Shaping a nanobody against the bacterial toxin RelE

A surface that mixes aromatic rings with positive charges asks two things of a binder: nonpolar side chains that fit against the rings, and polar ones that compensate the charges for any water they lose. The site here, on the bacterial addiction module toxin RelE, is such a surface, and the binder is a nanobody of 115 residues. Every structure and binding effect described here is computed, and none is measured.

Target sequence: MYELRYSNQFKRQYKKLRCSGRKRIVNELSAVVSLLAKGAVLPDKYHNHKLTGDLKNCWECHIAPDWLLFYKIYGDIVVLELVAMGSHGNLFK

Starting nanobody: EVQLVESGGGLVQTGDSLRLSCAASGSVTDIDEMAWFRQAPGKQRELVARVDFRGRTEYADFAKVRFTISRDTAKQTVYLQMSSLRPEDTAVYYCAVVYYAANYWGQGTQVTVSS

Numbering runs sequentially along each chain, without an antibody scheme. At the start, the binder's CDR3 loop lays Tyr100 against target Tyr6, Phe10, Lys11, Tyr14 and Lys15. Binder Ala101 touches target Tyr14 and Leu29 and makes a backbone hydrogen bond with target Ser30, while binder Tyr104 hydrogen bonds to target Tyr6. In CDR1, Asp30 forms a salt bridge with target Lys15, and Asp32 forms one with target Arg18 while hydrogen bonding to target Tyr14. Phe53 of CDR2 rests on target Arg18 and Cys19.

All mutations are in the binder. Each mutant is built on the working design, the best so far, and compared with it.

The first mutant carries Y100N, A101V and Y104K, and predicted binding is greatly reduced. It has no reliable pose, so its new contacts are unknown. A small polar asparagine probably cannot replace the ring that covers target Tyr6, Phe10 and Tyr14, though the other mutations also alter contacting residues.

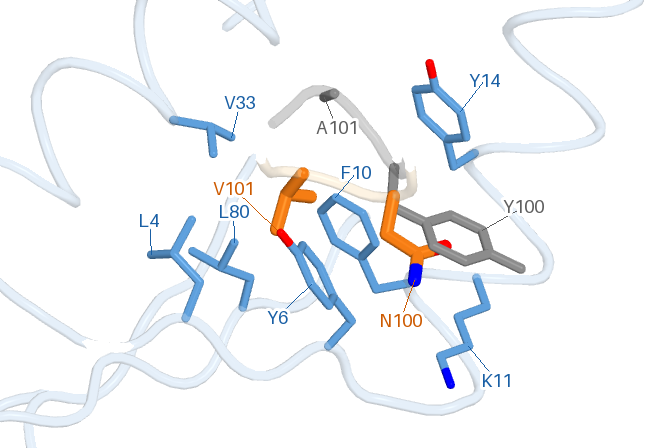
A101V and Y100N are overlaid on the earlier pose near target Tyr6, Phe10 and Tyr14, with old side chains gray, new ones orange and target residues blue. Dashes in these pictures mark polar contacts in a single prediction; the text goes by what most predictions agree on, which may be fewer bonds.

With D30G, F53Y and Y104R, predicted binding is sharply reduced. Glycine removes the charge paired with target Lys15, and arginine replaces the hydrogen bond partner of target Tyr6. The mutant cannot be placed with confidence, but a more positive binder may suit this basic helix poorly.

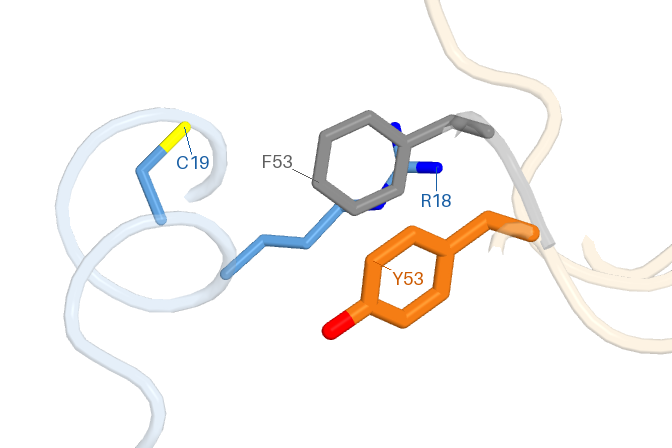
F53Y is shown beside target Arg18 and Cys19.

Combining Y100L, A101G and N103W leaves predicted binding reduced. Leucine changes the shape presented to the target's rings, glycine drops the methyl group near target Tyr14 and Leu29, and tryptophan adds bulk where there is no lasting contact. Without a dependable pose, the contacts cannot say which matters.

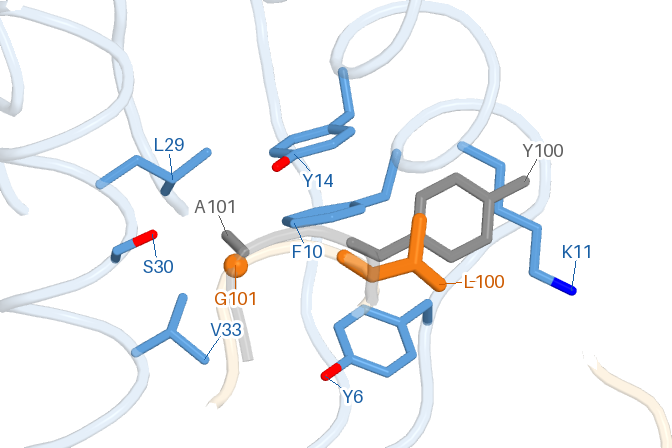
Y100L and A101G appear with target Tyr6, Phe10, Tyr14 and Leu29.

Next come D32N, Y100D and A102T, with predicted binding strongly reduced. Asparagine cannot keep the salt bridge to target Arg18, and aspartate at 100 would bring a charge against aromatic side chains, where shedding water is costly. Both explanations are inferences, since no clear pose emerges.

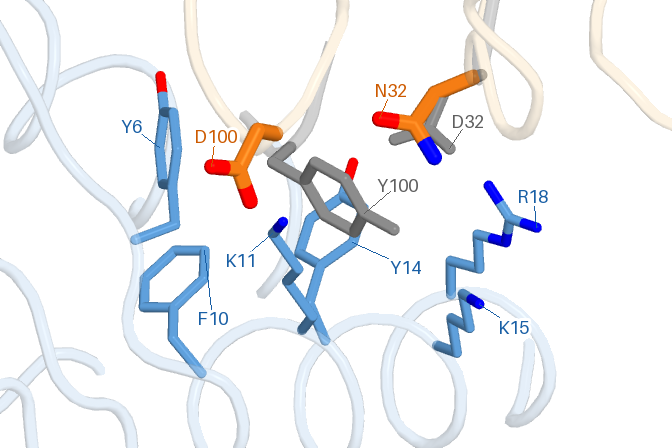
Y100D and D32N are laid onto the earlier pose by target Phe10, Tyr14 and Arg18.

Predicted binding for R54K, A101L and Y104F is greatly reduced. Phenylalanine lacks the hydroxyl for a hydrogen bond to target Tyr6, and leucine may crowd the spot where alanine meets target Tyr14 and Leu29. The placement is too uncertain to confirm either idea.

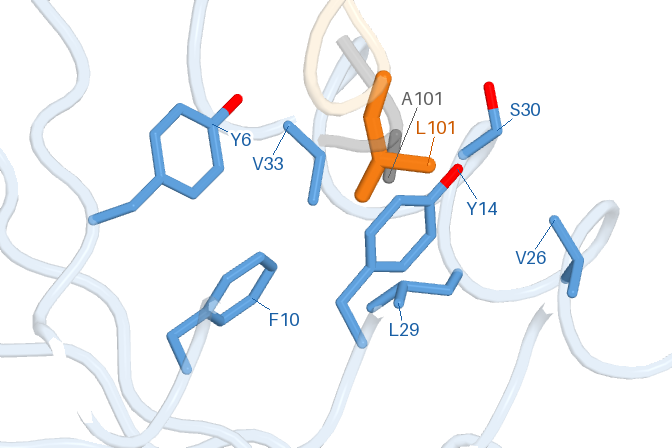
A101L is drawn among target Tyr14, Leu29, Ser30 and Val33.

The mutant with D30W, F53D and A101Y shows much reduced predicted binding. It gives up the salt bridge to target Lys15 and the ring lying on target Arg18 and Cys19. It also puts large rings at two positions that held small side chains, which may help explain why no convincing pose is found.

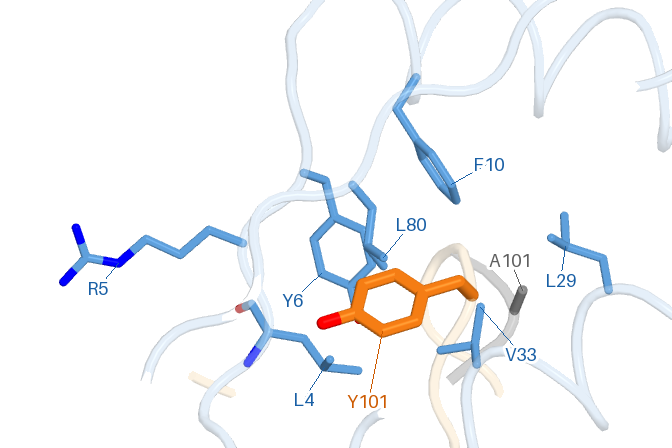
A101Y is superimposed on the earlier pose near target Tyr6, Phe10, Leu29 and Val33.

With I31F, Y99F and Y100L, predicted binding is greatly improved, and this mutant becomes the working design. Binder Tyr99 only grazes target Tyr6, whereas Phe99 packs against both Tyr6 and Tyr14. Binder Leu100 keeps the contacts with target Tyr6, Phe10 and Tyr14 but trades target Lys11 and Lys15 for Leu29, a more hydrophobic neighbor that plausibly suits it. Binder Phe31 just brushes target Arg18.

The pose shifts as well. Binder Ser27 gains a backbone hydrogen bond with target Lys11, binder Val28 reaches target Tyr6, and binder Asp30 leaves target Lys15 for a salt bridge with Arg18. Packing is lost between binder Asp32 and target Arg18, and between binder Ala101 and target Tyr14. The gain belongs to the three mutations together, especially as Y100L also occurs in an earlier mutant that fares worse.

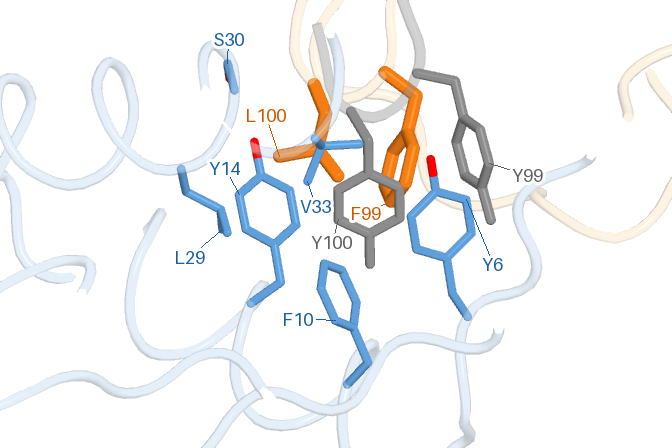
Y100L and Y99F face target Tyr6, Phe10, Tyr14 and Leu29, with the old binder laid onto the new pose.

On this background, D32P, F53N and L100V leave predicted binding sharply reduced. Proline removes the carboxylate that links target Tyr14 and Arg18, and asparagine removes the ring on that arginine. Valine, a carbon shorter than leucine, may fall short of the hydrophobic patch. No trustworthy pose is available to check.

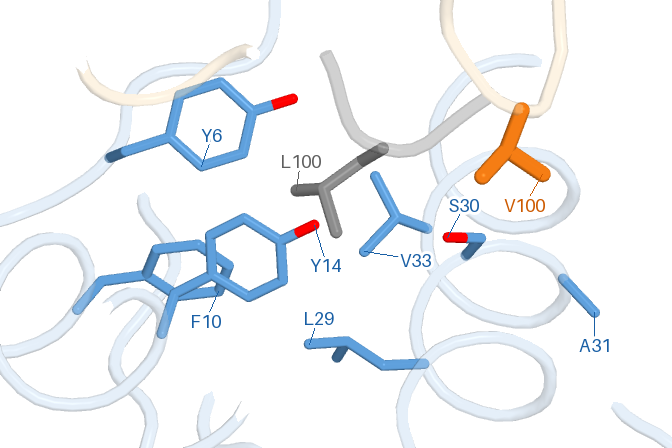
L100V is overlaid on the earlier pose beside target Tyr6, Phe10, Tyr14 and Leu29.

When D32K, F99W and L100N are made together, predicted binding is greatly reduced. The new contacts are unresolved, but lysine would face target Arg18 with a like charge, and asparagine would put a polar amide where leucine meets target Phe10 and Leu29.

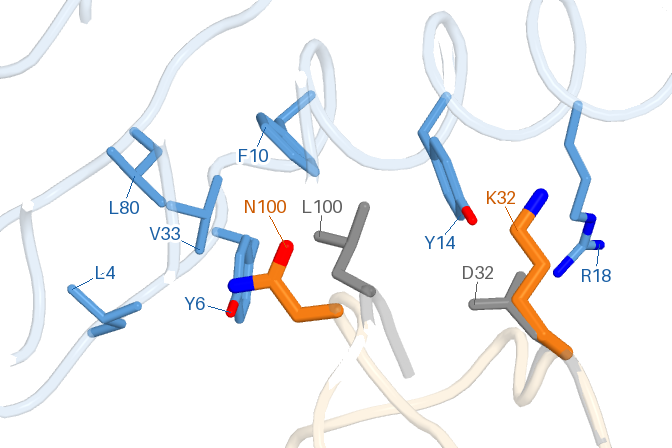
L100N and D32K are set on the earlier pose near target Phe10, Tyr14 and Arg18.

For V28Y, L100Q and A101G, predicted binding is strongly reduced. Glutamine is close to leucine in size, but its polar tip is probably a poor match for the target's hydrophobic patch. Tyrosine may also be too bulky where valine meets target Tyr6. The binder's position remains uncertain.

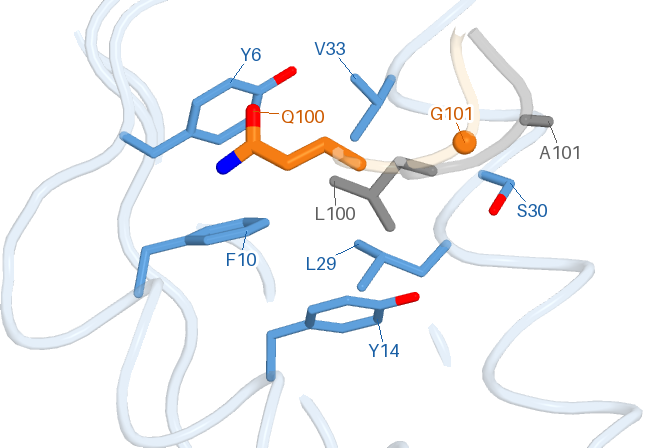
L100Q and A101G are laid onto the earlier pose by target Tyr14, Leu29 and Ser30.

The mutations D30E, F31D and F53D give much reduced predicted binding. All three positions contact target Arg18 in the working design, so acids might seem attractive, yet no settled pose results. Clustered carboxylates may repel one another, and two rings that can lie along the arginine are gone.

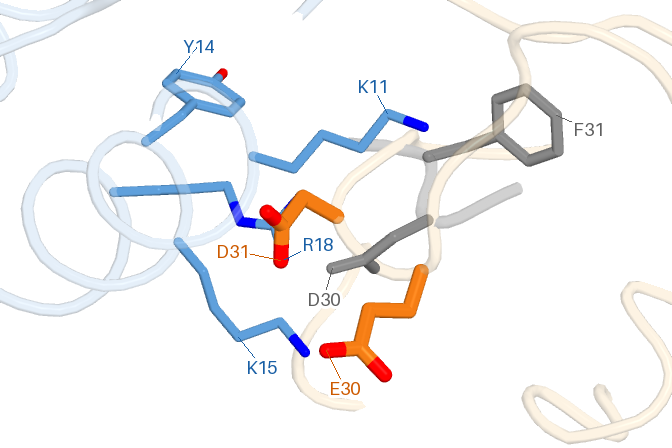
D30E and F31D are superimposed on the earlier pose near target Lys15 and Arg18.

Another mutant combines F31V, F53Q and R54W, and its predicted binding is greatly reduced. It removes both phenylalanines near target Arg18, along with the binder arginine that hydrogen bonds to the backbone of target Cys19. Lacking a reliable pose, we can only infer that this edge of the interface matters even with CDR3 intact.

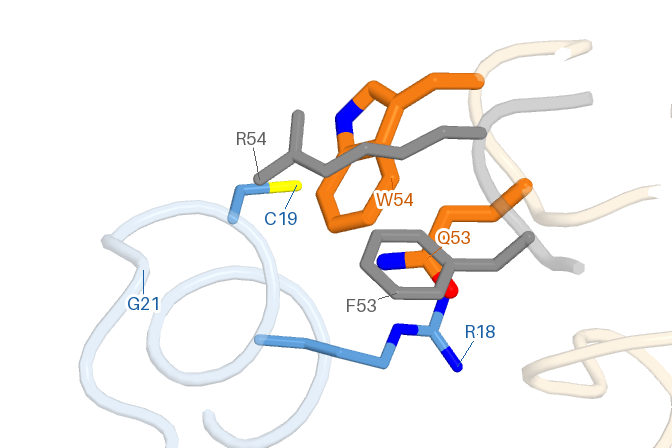
F53Q and R54W appear with target Arg18, Cys19 and Gly21.

With R54D, F99W and L100F, predicted binding is sharply reduced. The larger rings actually touch more: binder Trp99 adds target Phe10 and Lys11, and binder Phe100 adds target Ser30 and Val33. However, binder Asp54 loses the hydrogen bond to target Cys19, and binder Val28 comes off target Tyr6. Extra bulk at the center may cost contacts at the rim.

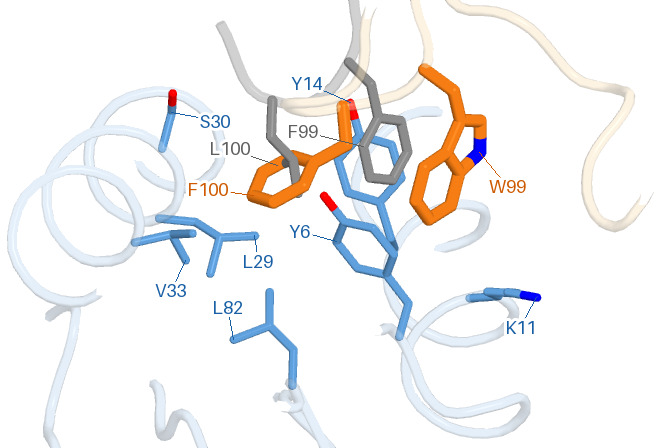
L100F and F99W are shown among target Tyr6, Lys11, Tyr14 and Val33.

Predicted binding for D52N, L100F and A101G is strongly reduced. Binder position 52 has no lasting contact before or after, and glycine loses a light touch on target Ser30. Again binder Phe100 extends to target Ser30 and Val33 while binder Val28 leaves target Tyr6, suggesting that the ring alters how the loops sit.

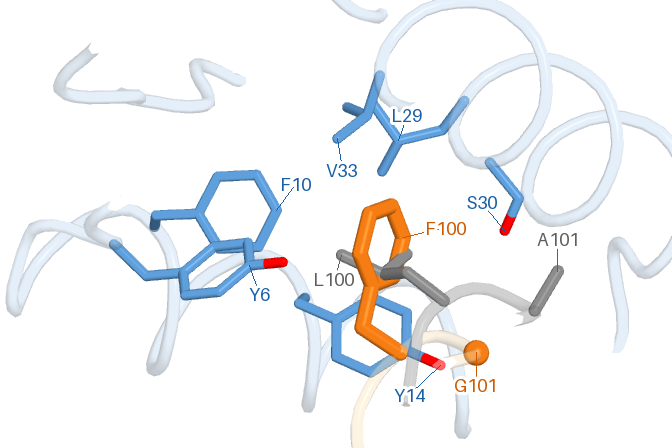
L100F and A101G are drawn with target Leu29, Ser30 and Val33.

Introducing F53L, F99L and L100P leaves predicted binding greatly reduced. Leucines replace the flat rings that lie on target Arg18 and on target Tyr6 and Tyr14, and proline restricts the CDR3 backbone. Either kind of change could spoil the fit, and no credible pose distinguishes them.

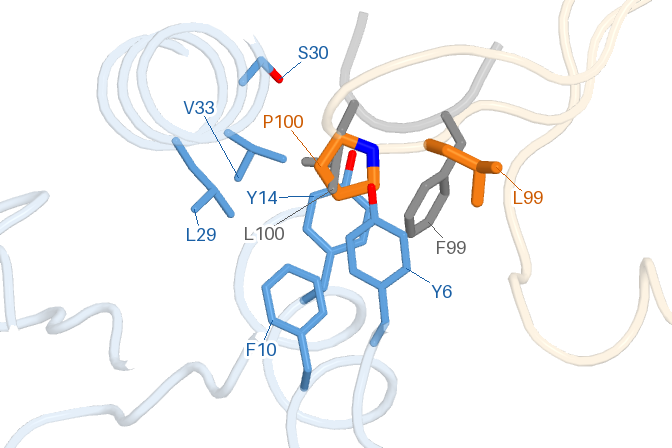
L100P and F99L appear beside target Tyr6, Phe10 and Tyr14.

In the mutant bearing F99Y, L100F and A101G, predicted binding is much reduced. Binder Tyr99 still packs against target Tyr6 and Tyr14, and binder Gly101 still skims target Ser30. Binder Phe100 spreads as before, and binder Val28 once more loses target Tyr6. The repetition casts suspicion on L100F, although it is never tested alone.

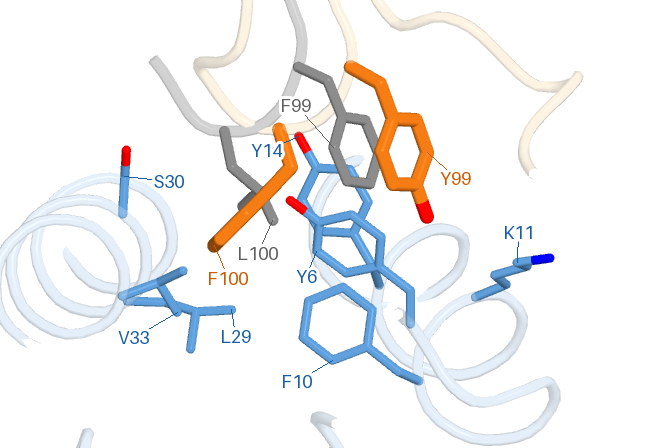
L100F and F99Y are shown with target Tyr6, Phe10, Tyr14 and Val33.

With V28L, D32K and L100V, predicted binding is greatly reduced. The nanobody adopts a different pose, in which its Leu28 and Lys32 make no steady contact and its Val100 lies on target Phe70, Tyr71, Val79 and Glu81. Reversing the charge opposite target Arg18 while shortening the central leucine plausibly undermines the original site.

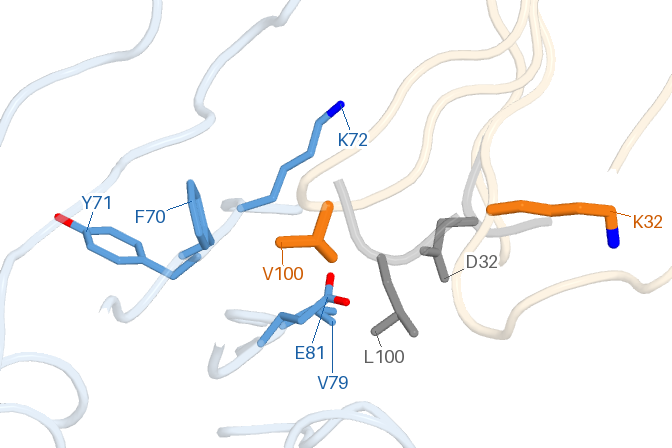
L100V and D32K are drawn with target Phe70, Tyr71, Val79 and Glu81, with the old binder laid onto the new pose.

Next come V28I, A102I and N103Y, with predicted binding improved, and all three pass into the working design. Binder Ile28 keeps the contact with target Tyr6 using a slightly larger side chain. Binder Ile102 lightly touches target Tyr6 and Val33, where alanine has no steady contact, and binder Phe99 now reaches target Phe10. Position 103 stays without a regular partner. Fuller nonpolar packing around target Tyr6 is a likely reason, but no single mutation can be credited.

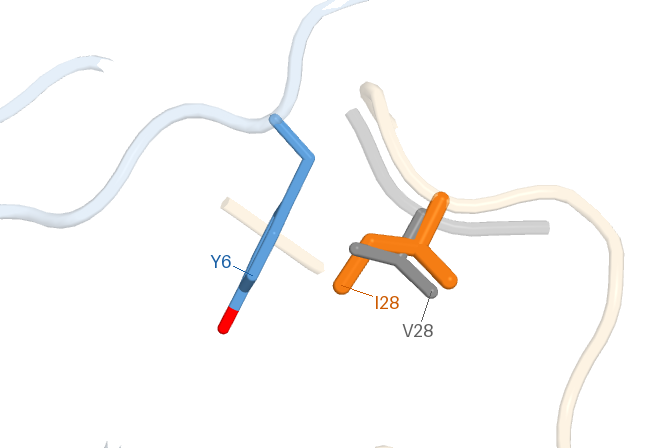
V28I is shown next to target Tyr6.

When T29S, R56S and F99Y are made together, predicted binding is essentially unchanged, and the working design stays as it is. Binder positions 29 and 56 have no lasting contact in either form. Binder Tyr99 holds target Tyr6 and Tyr14 but loses Phe10, while binder Asp30 gains a backbone hydrogen bond with target Arg18. These small differences may offset each other.

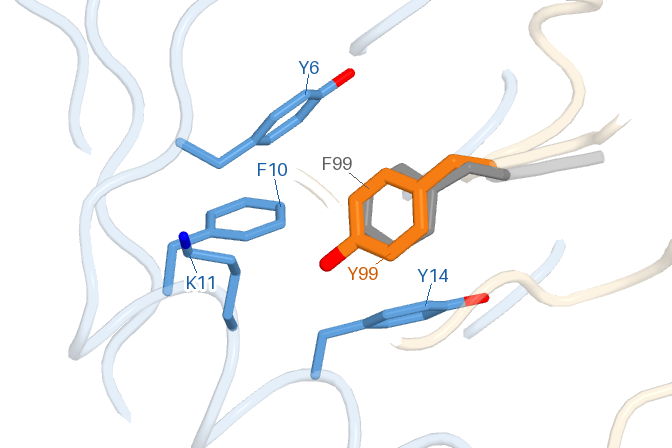
F99Y appears among target Tyr6, Phe10, Lys11 and Tyr14.

The best design overall therefore carries V28I, I31F, Y99F, Y100L, A102I and N103Y. Its predicted binding is greatly improved over the start, and its interface is modelled with moderate confidence. One possible liability is that binder Glu1 lies near the like charge of target Glu3.

Final nanobody: EVQLVESGGGLVQTGDSLRLSCAASGSITDFDEMAWFRQAPGKQRELVARVDFRGRTEYADFAKVRFTISRDTAKQTVYLQMSSLRPEDTAVYYCAVVFLAIYYWGQGTQVTVSS

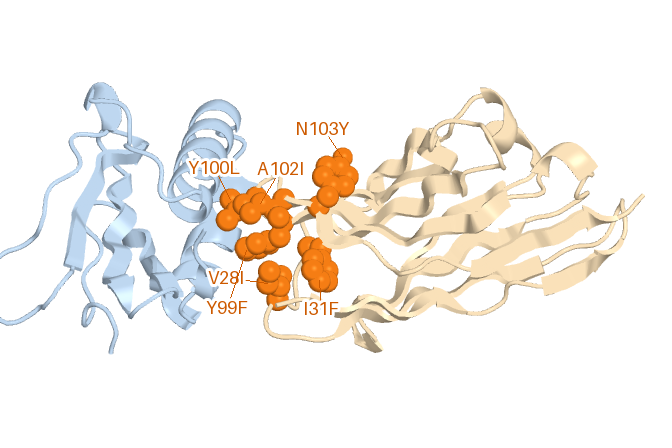
The whole final complex shows the target in pale blue and the binder in pale orange, with side chains that differ from the start as orange spheres.

The predictions favor a hydrophobic center of the proper size. Binder position 100 does best as leucine, against target Tyr6, Phe10, Tyr14 and Leu29, beside a phenylalanine at 99, where tyrosine also seems tolerated. Valine or isoleucine at binder position 28 covers target Tyr6, with lighter help from isoleucine at 102. Around target Arg18, the favored arrangement mixes charge and packing: binder Asp30 and Asp32 supply salt bridges, Asp32 also hydrogen bonds to target Tyr14, and binder Phe53 supplies a ring. Binder Ser27 and Arg54 add hydrogen bonds at the edges.

The predictions disfavor mutants with polar residues, proline, valine or phenylalanine at binder position 100, those that replace Ala101, and those that strip the acids or rings facing target Arg18. Because the mutations come in groups, these are patterns across mutants and not isolated effects. Above all, the predictions favor keeping the hydrophobic center and the charged edge engaged together over enlarging one side chain to touch more of the target.